Engineer: The target is a reverse transcriptase zinc-binding domain-containing protein from Dendrobium: MAILDKLKSAEALAWRGISIENPKCHFCQEKHESTRHLFFECDYSYNTLIRLIPALQNFLLRPNVSQALDFIGGLPGENRKRPLNLLLFNAIIYHLWRERNNRRFKATAKCSITLAVEIAKEVRLKMSNWKYKENSMFSC

The starting design is a 68-residue minibinder: SMVDLFREDMELFKREDQEEYEELLARVRAAGSDAELAKAEAEVLEVLEEMKAYEAIHERIMRRIEKL

Predicted complex (target, then binder):
Amino acid sequence: MAILDKLKSAEALAWRGISIENPKCHFCQEKHESTRHLFFECDYSYNTLIRLIPALQNFLLRPNVSQALDFIGGLPGENRKRPLNLLLFNAIIYHLWRERNNRRFKATAKCSITLAVEIAKEVRLKMSNWKYKENSMFSC
Amino acid sequence: SMVDLFREDMELFKREDQEEYEELLARVRAAGSDAELAKAEAEVLEVLEEMKAYEAIHERIMRRIEKL
């Protein structure tokens, strides 16, 4: 069935993503795209990640989304920091994907610092709204 | 709960993706030549496949968050 074939192709792209076409990374133009490079290994992506979640500097050996989530979920700290770090990670993954698409389709480009600042602002608002529902205190 | 917070994020990101998709559809409707139409249609198909690819990543993230 054509819809199921498209869904299988989308899942293959998500896992190994971009290797079918194998273009150069839209951030660095030096390495071929892969999910690992796009989210973790490119200097652009790495700098975005560690600027927002510095503890990820200790996560070097197994760069995939599931293992990054396990690492972040296991970090020591207060319960409120765990939701913040997980929200930051989720937002980083989305915005790296969106920025890659923007460069590919819209001829626009943000630097890593600008992207990180925008992500931090977005997540701060989400945490503020969540804490407002629970209590009046901000976290971050 | 934390799961509910992440579901709200998923819905927000889906809405932002839908807005991008609708902008591309507007280019298809505005195409004035066969060449412009073919280019716009190819871009819509590529964006649709990228949106589906990202949705698979999001589902994996949600499954992991639900286990935490």

How does it sit on the target?

Analyst: It has two helices, but cannot be placed on the target with confidence. Every structure and outcome we discuss is a computed prediction, with no experimental check behind it.

Engineer: What happens with E8D/D9F/E46K?

Analyst: It underperforms in silico, so the start remains the incumbent. The swaps shorten one acid and replace another with an aromatic ring in the first helix, and reverse a charge in the second. Neither design docks reliably, so contacts cannot explain the drop.

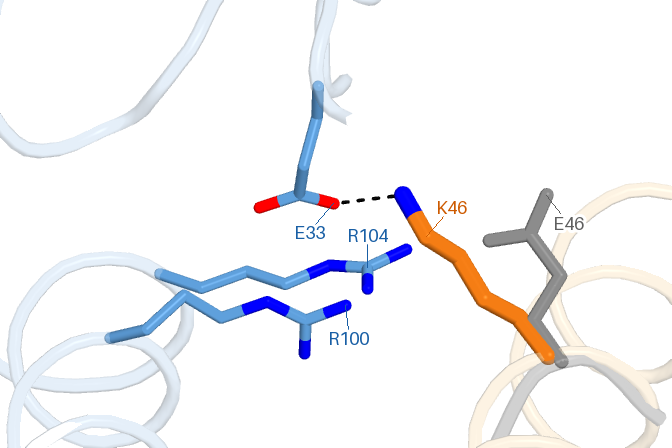
E46K near target Glu33, Arg100 and Arg104, with the old binder overlaid on the new pose, the old side chain gray, the new orange and target residues blue. Throughout, dashed lines are the polar contacts of just the one model drawn; the text counts only contacts that most of the models share.

Engineer: And K52V/R60N, in the second helix?

Analyst: Computed binding is essentially unchanged. Removing two positive charges leaves the placement just as uncertain, and neither swap is kept.

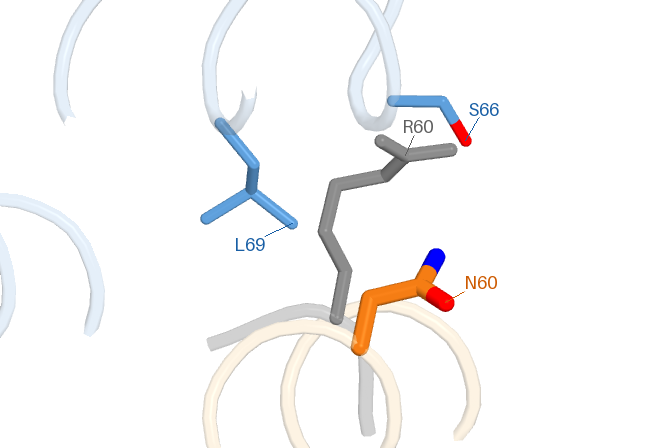
R60N near target Ser66 and Leu69, with the old binder overlaid on the new pose.

Engineer: What about E8L/F13H/Y54K?

Analyst: It is about level with the start, which stays. An acid becomes hydrophobic and an aromatic residue on each helix becomes more polar, still without a dependable pose.

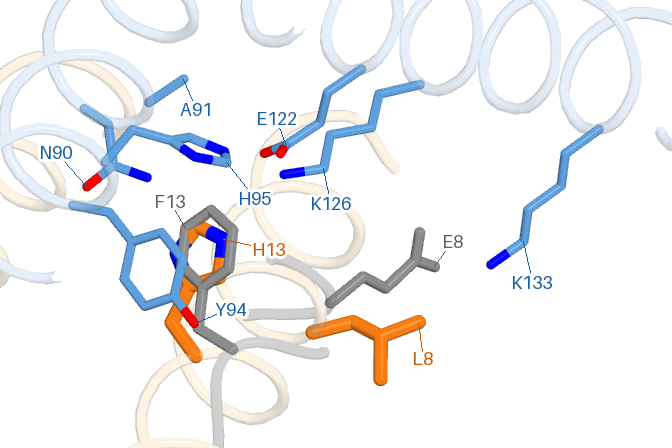
F13H and E8L, with target Tyr94, His95, Lys126 and Lys133.

Engineer: How does L45E/I57L/R64M fare?

Analyst: This mutant outperforms the start in silico and becomes the incumbent. A defined pose appears: on the second helix, binder Leu57 rests against target Val65 and Ile93, and binder Met64 against target Leu69 and Leu86. Binder Glu45 only grazes target Arg16. Matching hydrophobic surfaces plausibly helps, though no swap is isolated.

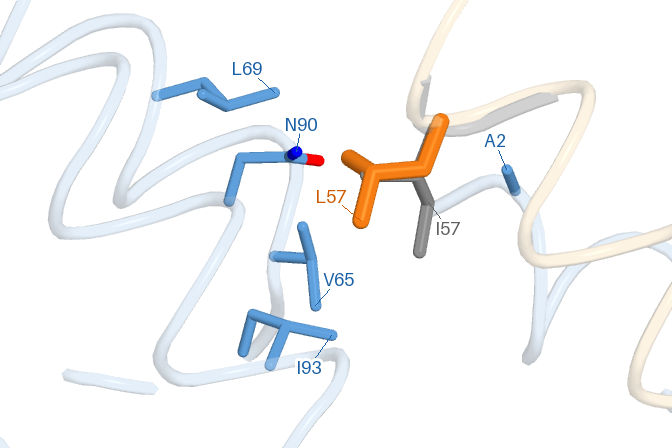
I57L near target Val65 and Ile93, with the old binder overlaid on the new pose.

Engineer: What does E23A/E45L/M64R do?

Analyst: Computed binding goes down, and the incumbent stands. Alanine cannot keep the salt bridge from the binder's first-helix Glu23 to target Lys106, and arginine returns a charge to where methionine meets the target's leucines. The pose becomes uncertain, so binder Leu57 is not enough to hold it in this mutant.

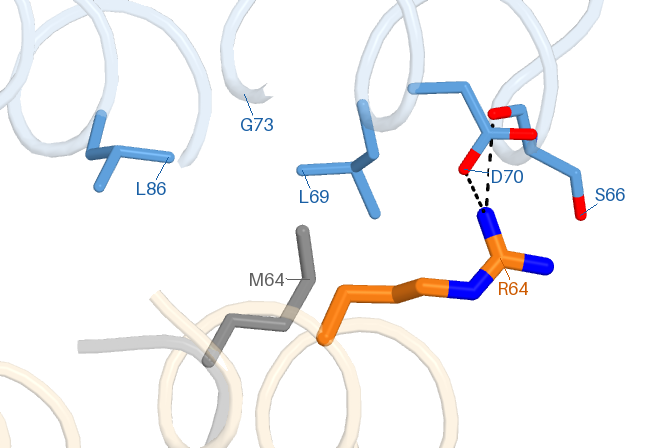
M64R, with target Leu69, Asp70 and Leu86.

Engineer: And M10N/D17R, on the first helix?

Analyst: It roughly ties by the score and is not kept. Binder Arg17 lies against target Trp97, replacing the aspartate's hydrogen bond to target Tyr94, while binder position 10 begins to brush target Asn90. The pose shifts, adding packing but losing salt bridges to target Arg98 and Lys106, changes that may cancel.

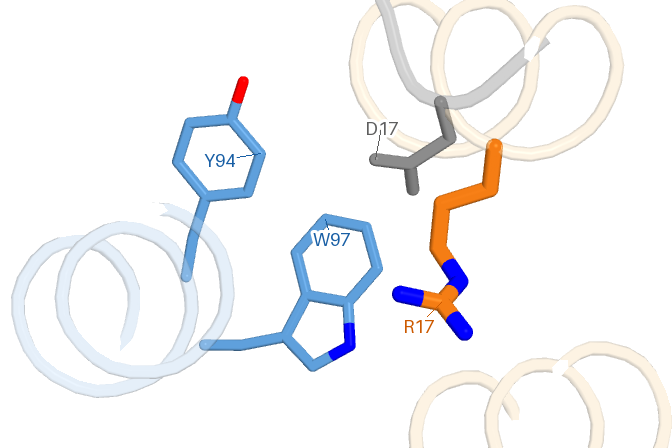
D17R beside target Tyr94 and Trp97.

Engineer: What comes of F6S/A53V?

Analyst: Computed binding hardly moves, so the incumbent stays. Serine gives up binder Phe6's packing on target Leu87 and Asn90. In a shifted pose, binder position 53 moves from target Ile3 to Ala10 and Ala14. Binder Ile61 and Ile65 gain hydrophobic contacts, perhaps compensating for the lost ring.

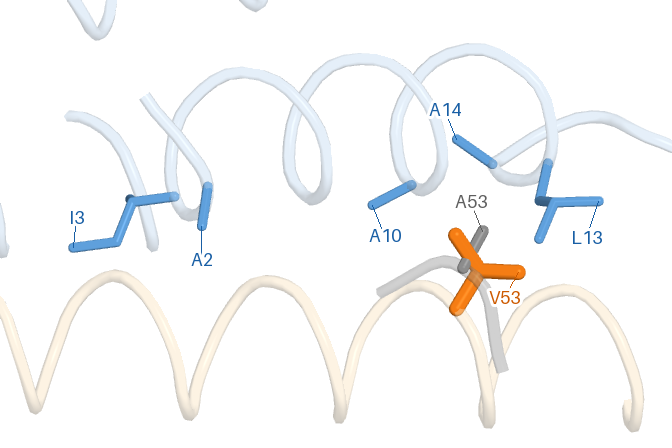
A53V, with target Ile3, Ala10 and Ala14.

Engineer: How about E8D/E20L/V47T?

Analyst: It is far superior by the score, and all three swaps carry forward. Binder position 20, on the first helix, trades a salt bridge with target Arg98 for packing on target Trp97, Asn101 and Phe105. Binder Thr47 keeps valine's contact with target Trp97 but not Phe105, and binder Asp8 loses a glancing contact with target Lys133. Leucine probably suits that aromatic patch, but the pose also shifts and the credit cannot be divided.

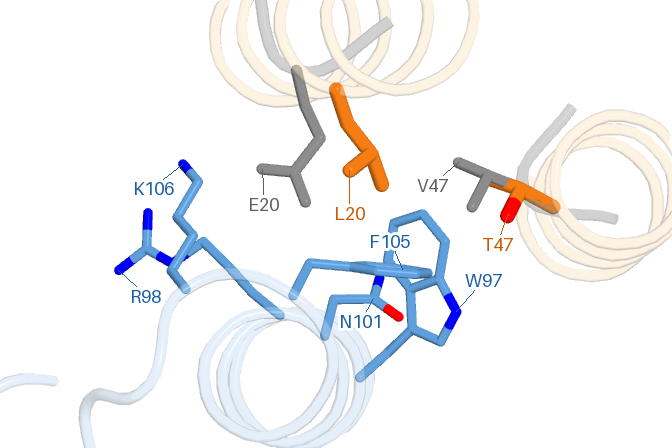
E20L and V47T, with target Trp97, Arg98, Asn101 and Phe105.

Engineer: What happens with A38D/L57S?

Analyst: Computed binding falls steeply, and the mutant is dropped. It has no reliable placement. Binder Ala38 has no lasting target contact in the incumbent, whereas binder Leu57 covers target Val65 and Ile93. A small polar serine there is the likelier cause, though the new aspartate could also disturb the second helix.

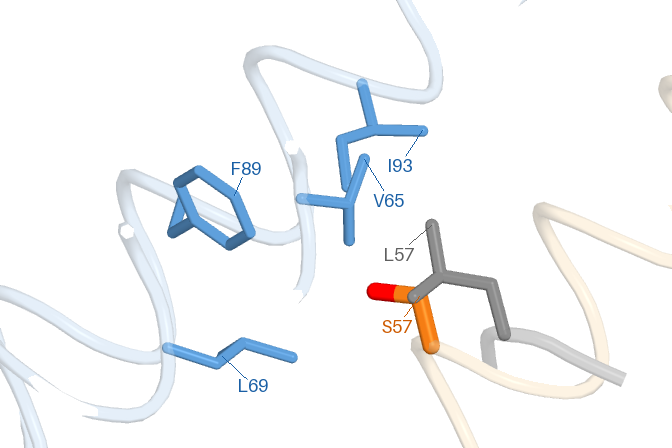
L57S, with target Val65, Leu69, Phe89 and Ile93.

Engineer: And E49W/I61K, on that same helix?

Analyst: It is far inferior by the score, so the incumbent holds. The pose again becomes uncertain. Binder Glu49 has no steady partner to lose, but binder Ile61 nestles against target Leu69, Leu86 and Asn90. Putting lysine's charge in that mostly nonpolar site is probably costly, although the bulky tryptophan may contribute.

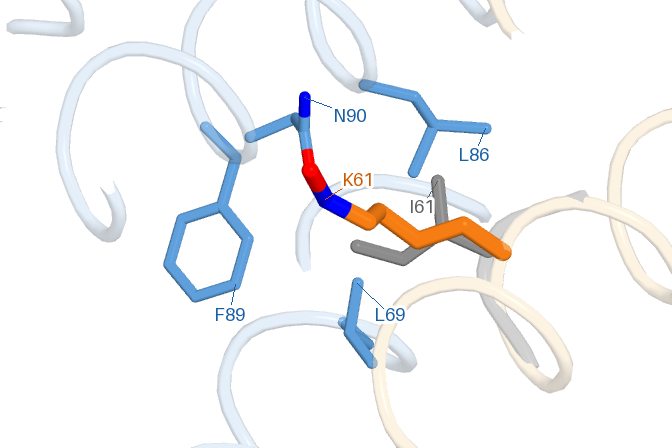
I61K, with target Leu69, Leu86 and Asn90.

Engineer: What does D9M/Y54L give?

Analyst: Computed binding goes up, making this the incumbent. Binder Met9 gives up aspartate's salt bridge to target Lys126, but still lies against that lysine and also reaches target Leu87 and Ala91. Binder Leu54 retains tyrosine's contact with target Trp97 while losing target Phe39 and Ile93. The pose shifts, and broader nonpolar packing by the first helix may outweigh the losses.

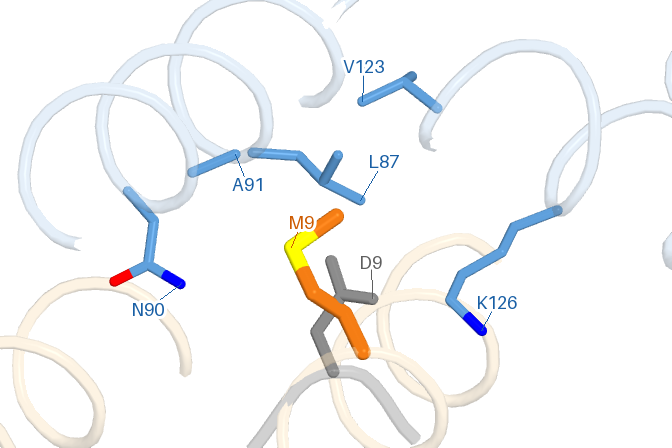
D9M, with target Leu87, Ala91 and Lys126.

Engineer: How does F6Y/F13Y/R27V compare?

Analyst: It underperforms in silico and is set aside. Both first-helix tyrosines add hydrogen bonds, binder Tyr6 to target Asn90 and binder Tyr13 to target Glu122. However, the latter ring leaves target Ala91, binder Val27 loses arginine's light touch on target Phe105, and binder Glu16 loses its salt bridge to target Arg98. The new bonds may not repay the cost of stripping water from the hydroxyls.

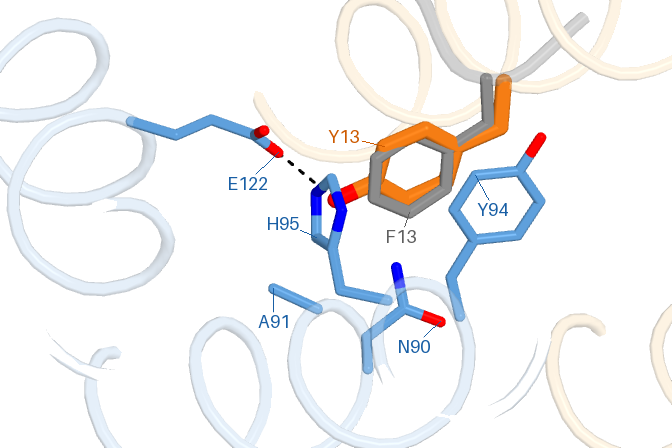
F13Y, with target Ala91, Tyr94, His95 and Glu122.

Engineer: And F6Y/D17E?

Analyst: This mutant is inferior by the score, and neither swap stays. Binder Tyr6 again bonds to target Asn90, while the longer binder Glu17 abandons a hydrogen bond with target Tyr94 to lean on target Trp97. Both mutants carrying F6Y lose ground, which suggests phenylalanine fits better, but that swap never appears alone.

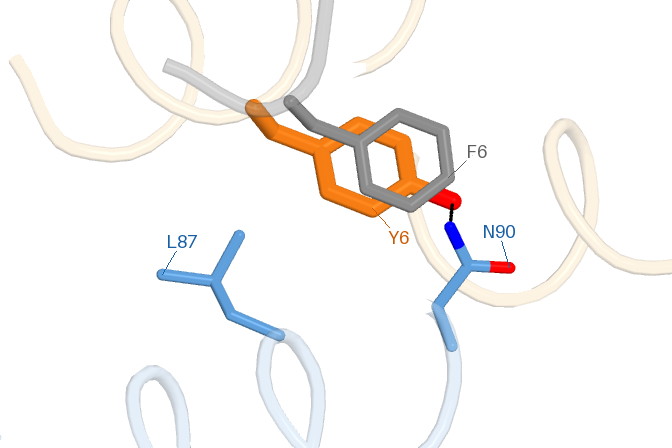
F6Y beside target Leu87 and Asn90.

Engineer: What about M10S/E43D/E46M?

Analyst: Computed binding goes down, leaving the incumbent in place. On the second helix, binder Met46 loses glutamate's salt bridge to target Arg104. Binder Asp43 picks one up with that arginine and stays against target Phe105, while binder position 10 remains marginal. The replacement bridge may be a poor substitute, or binder Met9's lost packing on target Leu87 and Ala91 may matter.

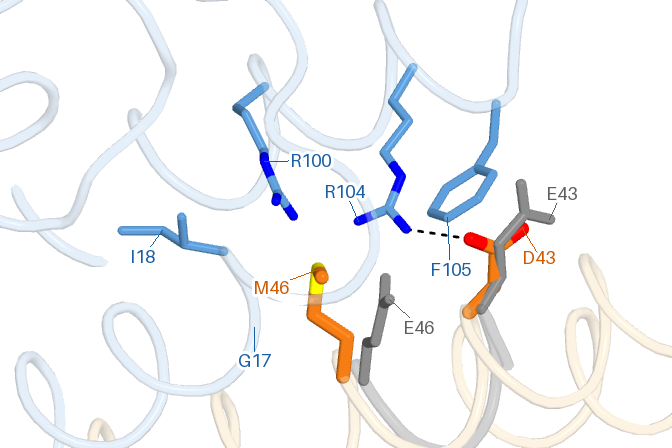
E46M and E43D, with target Arg100, Arg104 and Phe105.

Engineer: How does L20H/L54I do?

Analyst: It underperforms the incumbent in silico and is discarded. Binder Ile54 touches target Trp97 as leucine does. Binder His20 keeps target Asn101 but exchanges target Trp97 for Phe105. The more polar ring may cover this patch less well, though isoleucine's branching near the backbone could also be unfavorable in a helix.

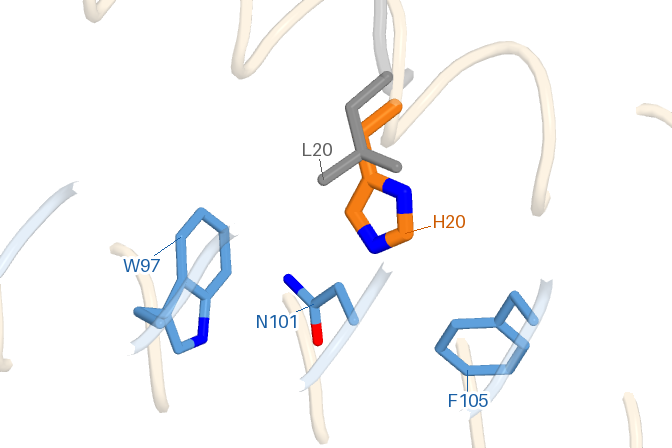
L20H, with target Trp97, Asn101 and Phe105.

Engineer: And L5V/H58S?

Analyst: It is superior by the score and becomes the incumbent. On the first helix, binder Val5 meets the same target residues as leucine: Leu87, Lys126, Met127 and Trp130. On the second, binder Ser58 keeps the hydrogen bond to target Asn90 but sheds histidine's packing on target Asn90 and Tyr94. Binder Ser1 and Asp4 gain backbone hydrogen bonds to target Glu134 and Trp130, respectively. Smaller side chains may let the helices settle better, but the contacts do not establish that.

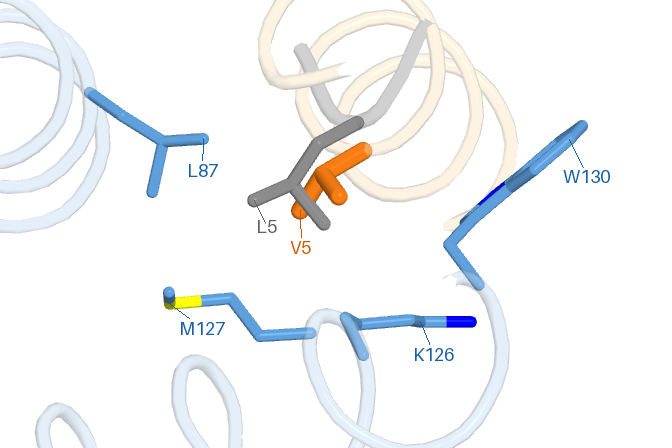
L5V, with target Leu87, Lys126, Met127 and Trp130.

Engineer: Which design is best overall?

Analyst: That one, which far outperforms the start in silico and has a confidently predicted interface. It carries L5V/E8D/D9M/E20L/L45E/V47T/Y54L/I57L/H58S/R64M.

Its sequence is: SMVDVFRDMMELFKREDQELYEELLARVRAAGSDAELAKAEAEVEETLEEMKALEALSERIMRMIEKL

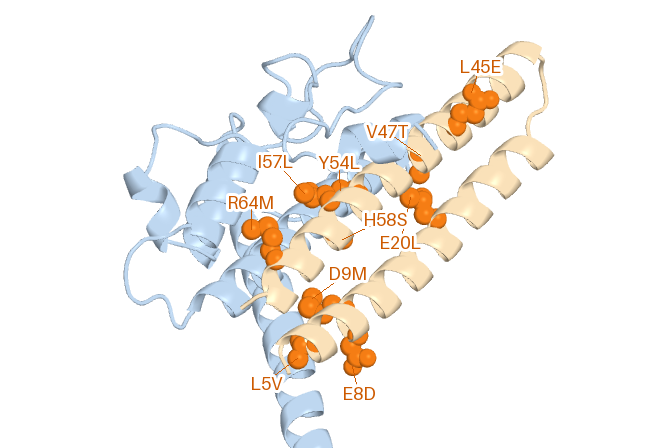
The whole final complex, with the target pale blue, the binder pale orange and side chains that differ from the start as orange spheres.

Engineer: So what does this target want from a binder?

Analyst: The predictions favor hydrophobic coverage from both helices. Binder Leu57, Ile61, Met64 and Ile65 form a nonpolar ridge over target Val65, Leu69, Leu86, Leu87 and Ile93. Binder Val5, Phe6 and Met9 gather around target Leu87, and binder Phe13 lies against target Tyr94. Target Trp97 is surrounded by binder Leu20, Thr47, Met51 and Leu54.

Polar contacts complete the fit. Short side chains at binder Asp17 and Ser58 hydrogen-bond to target Tyr94 and Asn90, while binder Glu16, Glu23, Glu46 and Glu50 pair with target Arg98, Lys106, Arg104 and Arg100.

The predictions most strongly disfavor mutants with a polar or charged residue at binder position 57 or 61. They also lean against tyrosine at 6 and 13, histidine at 20, arginine at 64 and losing the acid at 46. Because the swaps come in groups, each of these preferences is an inference.